The target is a CD3324 family protein from an uncultured species of Acetatifactor, and the sequence shown may be only one domain of it. The binder is a nanobody, a single antibody domain that grips mainly through three loops, CDR1 to CDR3. No binding was measured at any point: the structures and every outcome described here were computed by a model.

Target sequence: MSYINADIVLPKELIKEIQKYVNGVNLYIPKVPEAKRACSSYRLELSRRNREIYQLSLQGEKVSELAATYFLSEKSIYRILGEMKRR

Starting binder sequence: QVQLVESGGGLVQAGGSLRLSCAASGRTSSILRVGWFRQAPGKERDIVAAITWSFDLTYYADSVKGRFTISRDNAKNTVYLQMNSLKPEDTAVYYCNANVKNFGSGGIYKSWGQGTQVTVSS

Modelled complex:
């Protein structure tokens, strides 16, 4: 399966708005057609955050401390760590 | 280690604005994120806003979204909280806080500033 979990890339409020239309499904989001250096800056910042979280986890930091530090749920931390391991 | 110094608090009428500053010094490369917390009389210290140190991801409490903006000046190792449309319920001591990676022994520790009073009169 090739999809991204919404709760680690989108704000919760946006997910709630989407859930008014579709829920519990995989949703294709069309790609921006031109070069997107400015459009991808948020995704780049998320990627940098996730790398930092993963490195701290390898150094022995607890999931609960990582969640508190970055204002994420522990569920989101576990998903980030799982996805970083597959890379 | 890391030291934090807050400034910019004061007295302001409802609807007004203030800008808080948090200047970090010491081993600032070990900072993971900086947050603003506040404590009103008789209440617990609550998160207000936070920003990651090495990149620009932000968090805001629901009560301040749209009114407060957190930002960082990398050249000055300083984090700002711009507070607009202030309300009497924003009255509190505002604290700057950093989560800091403790190299050597592992772990994350917290560093706190001294606090700055913000008072919003009706």
């Amino acid at each position: 399966m090739s999809y991204i979990n919404a709760d680690i890339v989108l704000p919760k409020e946006l997910i709630k708005e989407i859930q008014k239309y579709v829920n519990g499904v995989n949703l294709y989001i069309p790609k921006v057609p031109e070069a997107k250096r400015a459009c991808s800056s948020y995704r780049l910042e998320l990627s940098r955050r996730n790398r930092e979280i993963y490195q701290l986890s390898l150094q022995g930091e607890k999931v609960s401390e990582l969640a508190a530090t970055y204002f994420l749920s522990e569920k989101s931390i576990y998903r980030i760590l799982g996805e970083m391991k597959r890379r | 280690q890391v030291q934090l110094v807050e400034s910019g608090g004061g007295l302001v009428q409802a609807g007004g604005s203030l800008r808080l500053s948090c200047a970090a010094s010491g081993r600032t490369s070990s900072i993971l994120r900086v947050g603003w917390f506040r404590q009103a009389p008789g209440k617990e210290r609550d998160i207000v806003a936070a920003i990651t140190w090495s990149f620009d991801l932000t968090y805001y409490a629901d009560s301040v979204k749209g009114r407060f903006t957190i930002s960082r000046d990398n050249a000055k190792n300083t984090v700002y909280l711009q507070m607009n449309s202030l309300k009497p319920e924003d009255t509190a001591v505002y604290y700057c806080n950093a989560n800091v990676k403790n190299f050597g022994s592992g772990g994350i520790y917290k560093s706190w500033g001294q606090g700055t009073q913000v008072t919003v009169s009706s």

Residues are numbered sequentially along each chain. The site on the target was formed by helices and the loops beside them. One helical stretch offered Tyr42, Glu45, Leu46, Arg48, Arg49, Glu52 and Leu56, a mixture of charged and greasy side chains. Beyond it lay Gln59, Gly60 and Glu61, then Leu66, Thr69, Tyr70 and Phe71. In the starting design, the binder's CDR2 lay along the first stretch and reached Phe71, while CDR1 and CDR3 met around Leu56, Glu61 and Thr69.

## Mutant 1: aspartate 56 to methionine

The starting design was the first running best. Its Asp56, in CDR2, made a hydrogen bond through its backbone to the target's Glu45. The edit replaced a charged side chain with a long, greasy one.

The affinity conferred by the edit was predicted to trail that of the running best, so Asp56 stayed. The model gave no reliable placement for Met56, and the contacts left the loss unexplained: a backbone bond does not depend directly on the side chain.

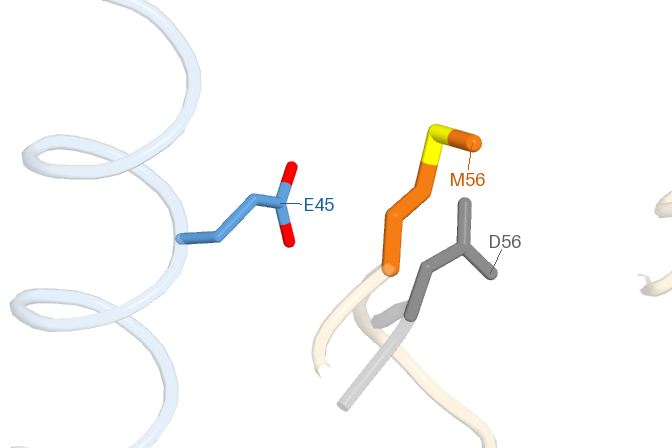
Aspartate 56 to methionine, with the old side chain in gray, the new one in orange and the target's Glu45 in blue. Dashes in these pictures mark polar contacts in a single prediction; the text follows the consensus of the predictions, so the two can differ.

## Mutant 2: serine 54 to aspartate

Ser54, also in CDR2, made a backbone hydrogen bond to the target's Arg48. The edit put a negative charge at this position, with Glu52 nearby on the target.

Relative to the running best, aspartate 54 made the binder a much poorer predicted binder of the target, and serine was kept. No trustworthy pose emerged for the new residue. Repulsion between its charge and that of Glu52 is a likely reason.

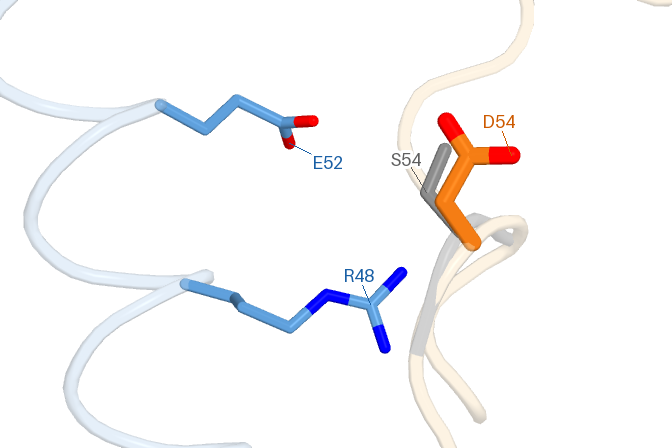
Serine 54 to aspartate, laid onto the earlier pose, with the target's Arg48 and Glu52.

## Mutant 3: tyrosine 59 to leucine, asparagine 99 to threonine

Two edits came together. Tyr59, in CDR2, rested against the target's Phe71. Asn99, in CDR3, hydrogen-bonded to Thr69 and lay against it.

Predicted binding of this binder to the target, given both edits, dropped, and neither was carried forward. The model was unsure where either new side chain sat. Leucine has no aromatic ring to set against Phe71, which may have contributed, but the two edits cannot be told apart.

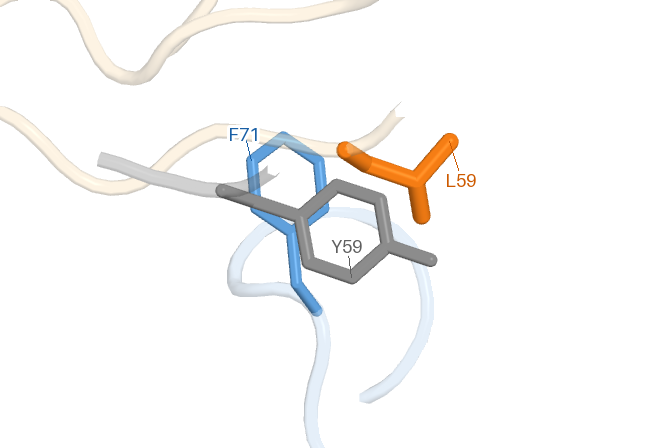
Tyrosine 59 to leucine, with the target's Phe71.

## Mutant 4: leucine 57 to glycine

Leu57, in CDR2, had one of the broadest contacts in the interface, touching the target's Tyr42, Glu45, Leu46 and Arg49. Glycine removed the whole side chain.

Versus the running best, glycine 57 was predicted to bind far worse, and leucine remained. The variant's pose could not be trusted in detail, but the probable cause is simple: glycine has no side chain with which to replace those contacts.

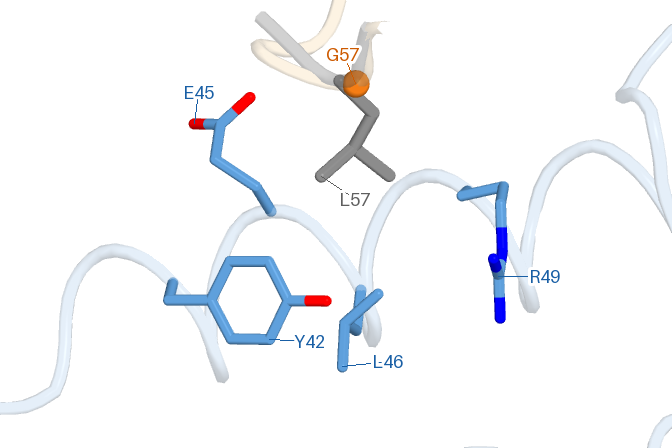
Leucine 57 to glycine, laid onto the earlier pose, with the target's Tyr42, Glu45, Leu46 and Arg49.

## Mutant 5: arginine 33 to serine, aspartate 56 to methionine

Methionine 56 was tried again, now beside a change in CDR1. Arg33 hydrogen-bonded through its side chain to the backbone of the target's Thr69 and lay against Thr69 and Phe71. Asp56 still made its backbone bond to Glu45.

What the two edits did, basically, was boost predicted binding, and the pair became the running best. Ser33 kept the bond to Thr69's backbone and the contact with Phe71, while Met56 had no steady contact. Phe55 gained contact with Glu45 and Ile108 with Thr69, but Asn99 lost its hydrogen bond to Thr69. These mixed changes do not clearly explain the gain. Since methionine 56 had lost on its own, its value seemed to depend on its partner.

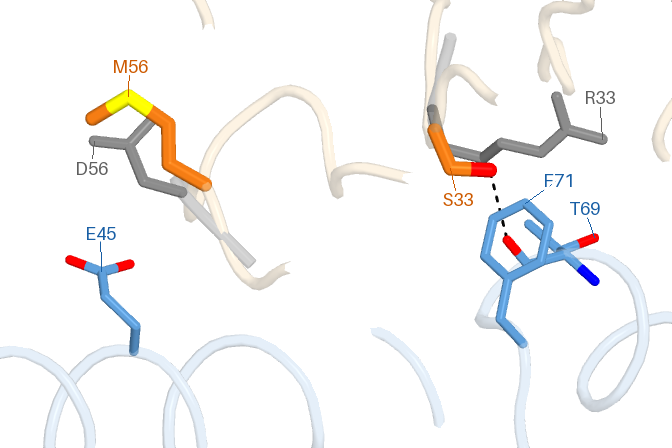
Arginine 33 to serine and aspartate 56 to methionine, with the target's Glu45, Thr69 and Phe71.

## Mutant 6: phenylalanine 55 to arginine

Phe55, in CDR2, lay against the target's Glu45, Arg48, Arg49 and Glu52. The edit exchanged its aromatic ring for a long, positively charged side chain.

Regarding the target, the arginine 55 variant was predicted to be a far worse binder than the running best, which kept phenylalanine. The model could not place Arg55 with confidence. Repulsion from Arg48 and Arg49 probably outweighed any attraction to the two glutamates.

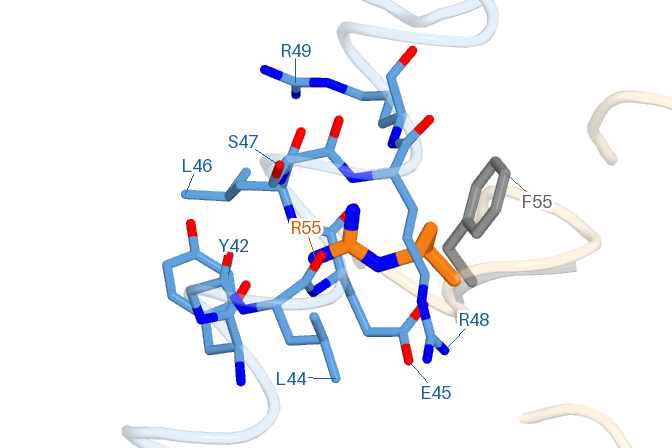
Phenylalanine 55 to arginine, laid onto the earlier pose, with target residues Tyr42 to Arg49.

## Mutant 7: serine 54 to tyrosine, asparagine 99 to tryptophan

In the running best, Ser54 had only a marginal contact with the target's Glu45, and Asn99 lay against Thr69. Both edits introduced large aromatic side chains.

The affinity conferred by the pair was predicted to trail that of the running best by a wide margin, and both edits were dropped. Neither aromatic residue had a dependable position. Crowding is a plausible cause, though which residue was at fault remains open.

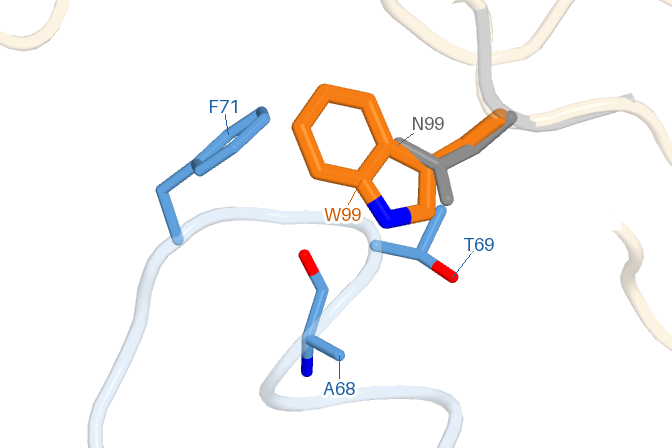
Asparagine 99 to tryptophan, laid onto the earlier pose, with the target's Ala68, Thr69 and Phe71.

## Mutant 8: serine 33 to glycine, isoleucine 108 to serine

Ser33 hydrogen-bonded to the backbone of the target's Thr69 and touched Phe71. Ile108, in CDR3, lay against Glu61 and Thr69. Both edits made the side chain smaller.

Relative to the running best, the pair made the binder a much poorer predicted binder of the target, so Ser33 and Ile108 stayed. The variant's contacts could not be read reliably. Glycine cannot make a side-chain hydrogen bond and serine offers less greasy surface than isoleucine; either loss, or both, may have mattered.

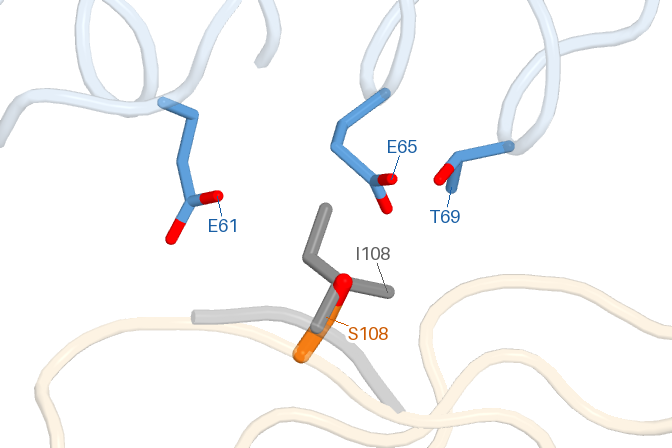
Isoleucine 108 to serine, laid onto the earlier pose, with the target's Glu61, Glu65 and Thr69.

## Mutant 9: leucine 32 to tyrosine, phenylalanine 55 to serine

Leu32, in CDR1, sat against the target's Leu56 and Thr69. Phe55 held its place among Glu45, Arg48, Arg49 and Glu52. One edit enlarged a side chain and the other cut one down.

Predicted binding of this binder to the target, given the two edits, dropped steeply, and the running best was unchanged. No clear pose was found for either residue. Serine lacks the broad aromatic surface of phenylalanine, a likely part of the loss, but tyrosine 32 cannot be cleared.

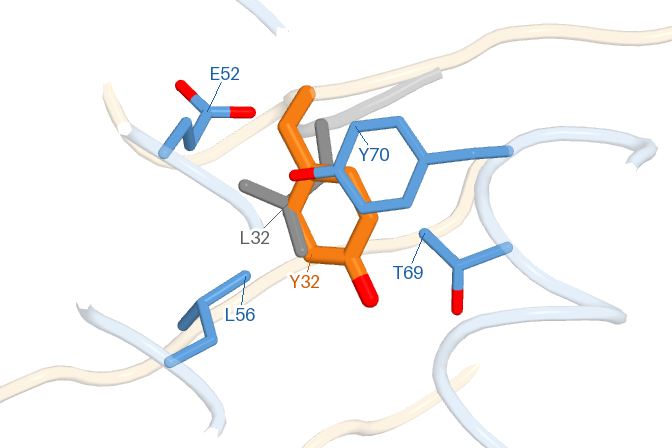
Leucine 32 to tyrosine, laid onto the earlier pose, with the target's Glu52, Leu56, Thr69 and Tyr70.

## Mutant 10: serine 54 to lysine

Ser54 was still making only slight contact with Glu45. The edit gave the position a long side chain with a positive charge.

Versus the running best, lysine 54 was predicted to bind better, and it was carried forward. Lys54 formed a salt bridge with the target's Glu52. This pairing of opposite charges, where serine had offered little, probably accounts for the gain.

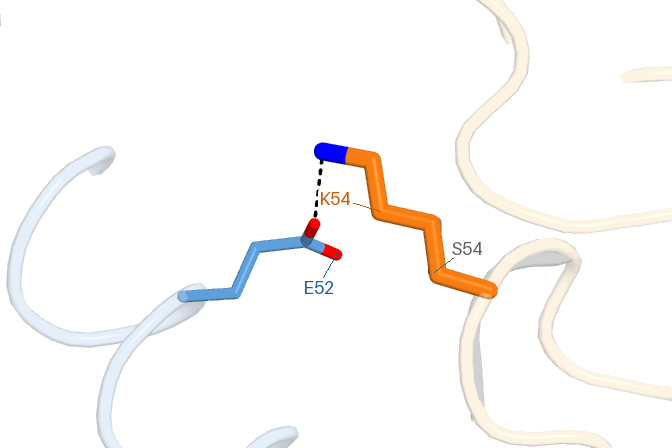
Serine 54 to lysine, with the old binder laid onto the new pose and the target's Glu52.

## Mutant 11: leucine 32 to methionine, isoleucine 108 to histidine

Leu32 touched the target's Leu56 and Thr69, and Ile108 now touched Glu61, Glu65 and Thr69. The first edit kept a greasy side chain; the second brought in a polar ring.

What the two edits did, basically, was reduce predicted binding severely, and both were left behind. The model gave no firm position for Met32 or His108. Histidine's polarity may have suited the spot less well than isoleucine, but the pair does not isolate it.

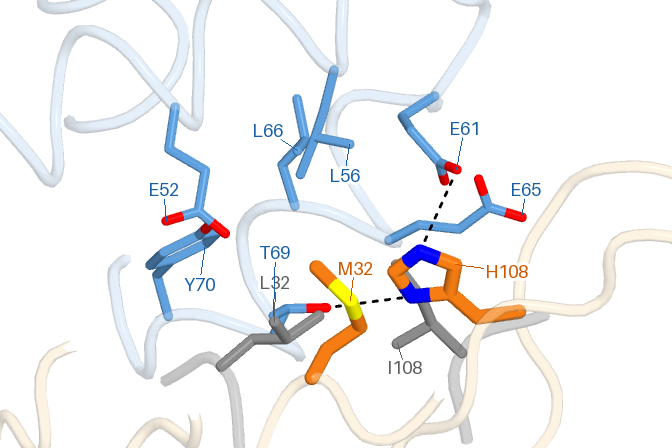
Leucine 32 to methionine and isoleucine 108 to histidine, with the target's Leu56, Glu61, Glu65 and Thr69 among the residues drawn.

## Mutant 12: serine 33 to arginine, lysine 54 to asparagine

The first edit restored the starting design's arginine at position 33, where serine bonded to Thr69's backbone and touched Phe71. The second replaced Lys54, the partner of the target's Glu52.

Regarding the target, this double variant was predicted to be a far worse binder than the running best, which kept Ser33 and Lys54. Its contacts were not resolved with confidence. Asparagine carries no charge and so cannot form the salt bridge, a probable cost, though arginine 33 may have added to it.

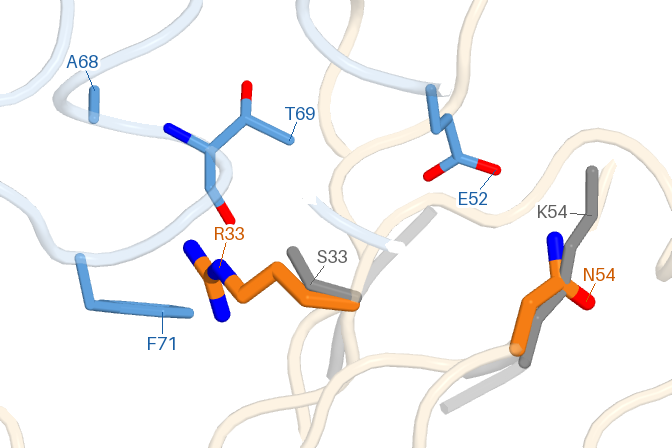
Serine 33 to arginine and lysine 54 to asparagine, laid onto the earlier pose, with the target's Glu52, Thr69 and Phe71 among the residues drawn.

## Mutant 13: leucine 57 to tyrosine, glycine 107 to tyrosine

Leu57 touched the target's Tyr42, Glu45, Leu46 and Arg49. Gly107, in CDR3, made a backbone hydrogen bond to Glu61. Both became tyrosine.

The affinity conferred by the two edits was predicted to trail that of the running best by a large margin, and neither was kept. The binder shifted on the target. Tyr57 now met only Arg49 and Phe71, Tyr107 had no lasting contact, and the framework's Ile47 lost Phe71. The added bulk may have forced the shift, but from which position is unclear.

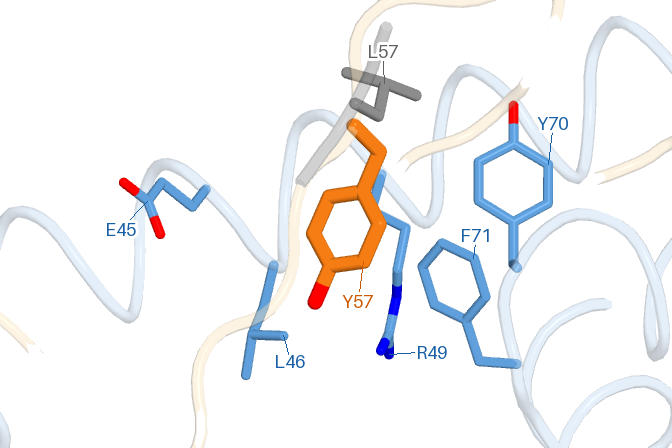
Leucine 57 to tyrosine, with the old binder laid onto the new pose and the target's Glu45, Leu46, Arg49, Tyr70 and Phe71.

## Mutant 14: tyrosine 59 to leucine, isoleucine 108 to valine

Leucine 59 returned with a new partner. Tyr59 lay against the target's Phe71, and Ile108 against Glu61, Glu65 and Thr69.

Relative to the running best, the pair made the binder a much poorer predicted binder of the target, and both original residues stayed. Neither replacement was placed securely. The loss of tyrosine's ring beside Phe71 is again a reasonable suspect, but valine's smaller side chain was never tested apart from it.

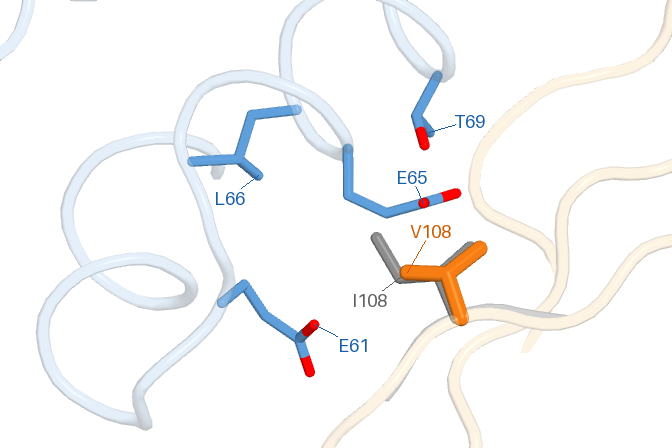
Isoleucine 108 to valine, laid onto the earlier pose, with the target's Glu61, Glu65, Leu66 and Thr69.

## Mutant 15: serine 33 to arginine

This time arginine 33 was tried alone. Ser33 still bonded to the backbone of the target's Thr69 and touched Phe71.

Predicted binding of this binder to the target, given arginine 33, dropped sharply, so serine stayed. Yet Arg33 kept the bond to Thr69's backbone and touched both Thr69 and Phe71. Asn99 regained its hydrogen bond to Thr69, while Ile108 lost contact with that residue. The contacts do not account for so large a loss, but the test does isolate the preference for serine in this background.

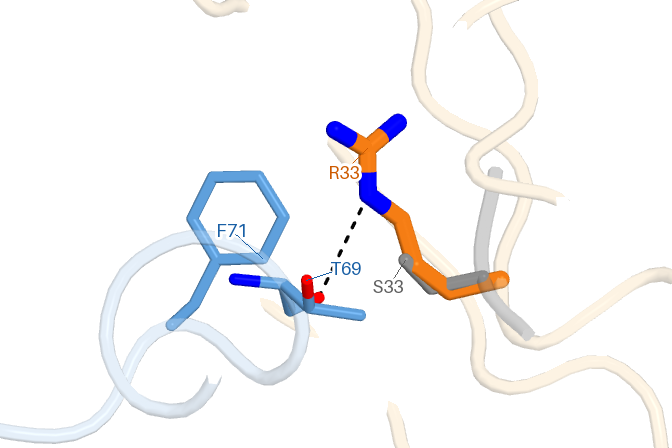
Serine 33 to arginine, with the target's Thr69 and Phe71.

## Mutant 16: leucine 57 to phenylalanine, glycine 106 to arginine

Leu57 kept its four contacts with Tyr42, Glu45, Leu46 and Arg49. Gly106, in CDR3, just grazed the target's Glu61. Both edits enlarged the side chain.

Versus the running best, the pair was predicted to bind better, and both edits were adopted. Phe57 touched the same four residues, and Arg106 reached Gln59 and Gly60. Met56 now touched Glu45 and made a backbone hydrogen bond to it, and Thr52 met Phe71; Ile47 lost Phe71, and Phe55 lost Glu45. The larger side chains probably added contact surface, but the gain cannot be divided between them.

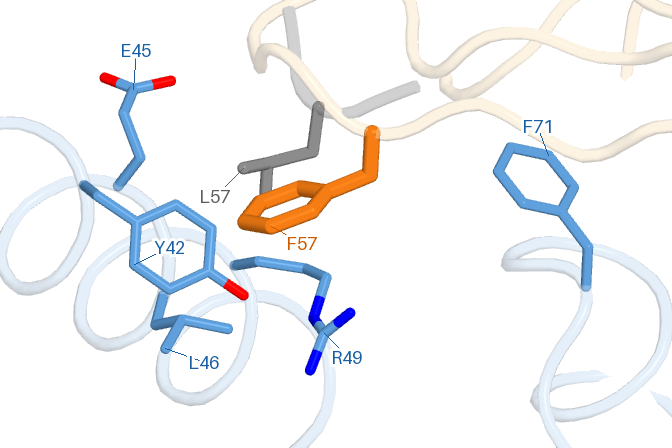
Leucine 57 to phenylalanine, with the target's Tyr42, Glu45, Leu46, Arg49 and Phe71.

## The final design

The last running best was the best design overall, and was predicted to bind far better than the starting one. It carried serine 33, lysine 54, methionine 56, phenylalanine 57 and arginine 106. The model was moderately confident of its interface.

Final binder sequence: QVQLVESGGGLVQAGGSLRLSCAASGRTSSILSVGWFRQAPGKERDIVAAITWKFMFTYYADSVKGRFTISRDNAKNTVYLQMNSLKPEDTAVYYCNANVKNFGSRGIYKSWGQGTQVTVSS

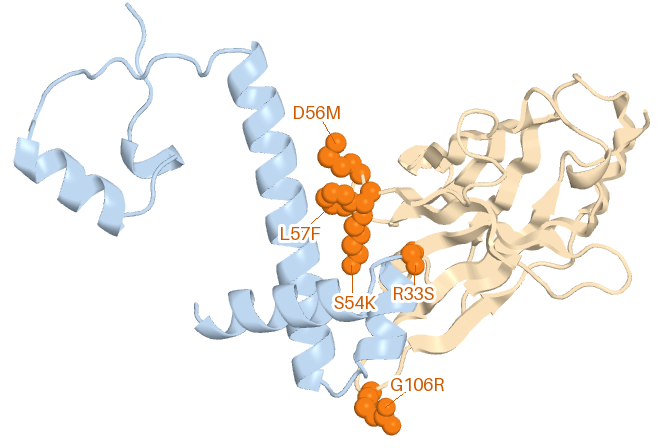
The whole final complex, with the target in pale blue, the binder in pale orange and the side chains that differ from the start as orange spheres.

## What this target wants from a binder

The predictions favored a CDR2 that set bulky, greasy side chains along the target's first helical stretch. Position 55 wanted phenylalanine: arginine alone failed badly, and serine failed in a pair. Position 57 needed a sizeable nonpolar side chain. Glycine was very costly, leucine served well, and phenylalanine arrived in a successful pair, whereas tyrosine was in a failed one.

Position 54 favored a positive charge facing Glu52. Lysine helped on its own and aspartate hurt on its own, so an acid is best avoided there. Position 33 favored small, polar serine over arginine in the later background, for reasons the contacts did not show. Methionine 56 depended on context, losing alone but gaining beside serine 33.

Elsewhere the evidence came only from pairs. It leaned toward keeping an aromatic tyrosine 59 against Phe71, greasy leucine 32 and isoleucine 108 near Thr69, asparagine 99 beside the same residue, and compact glycine 107 next to Glu61. Arginine 106 looked promising near Gln59 and Gly60, but its own share of the gain remained unknown.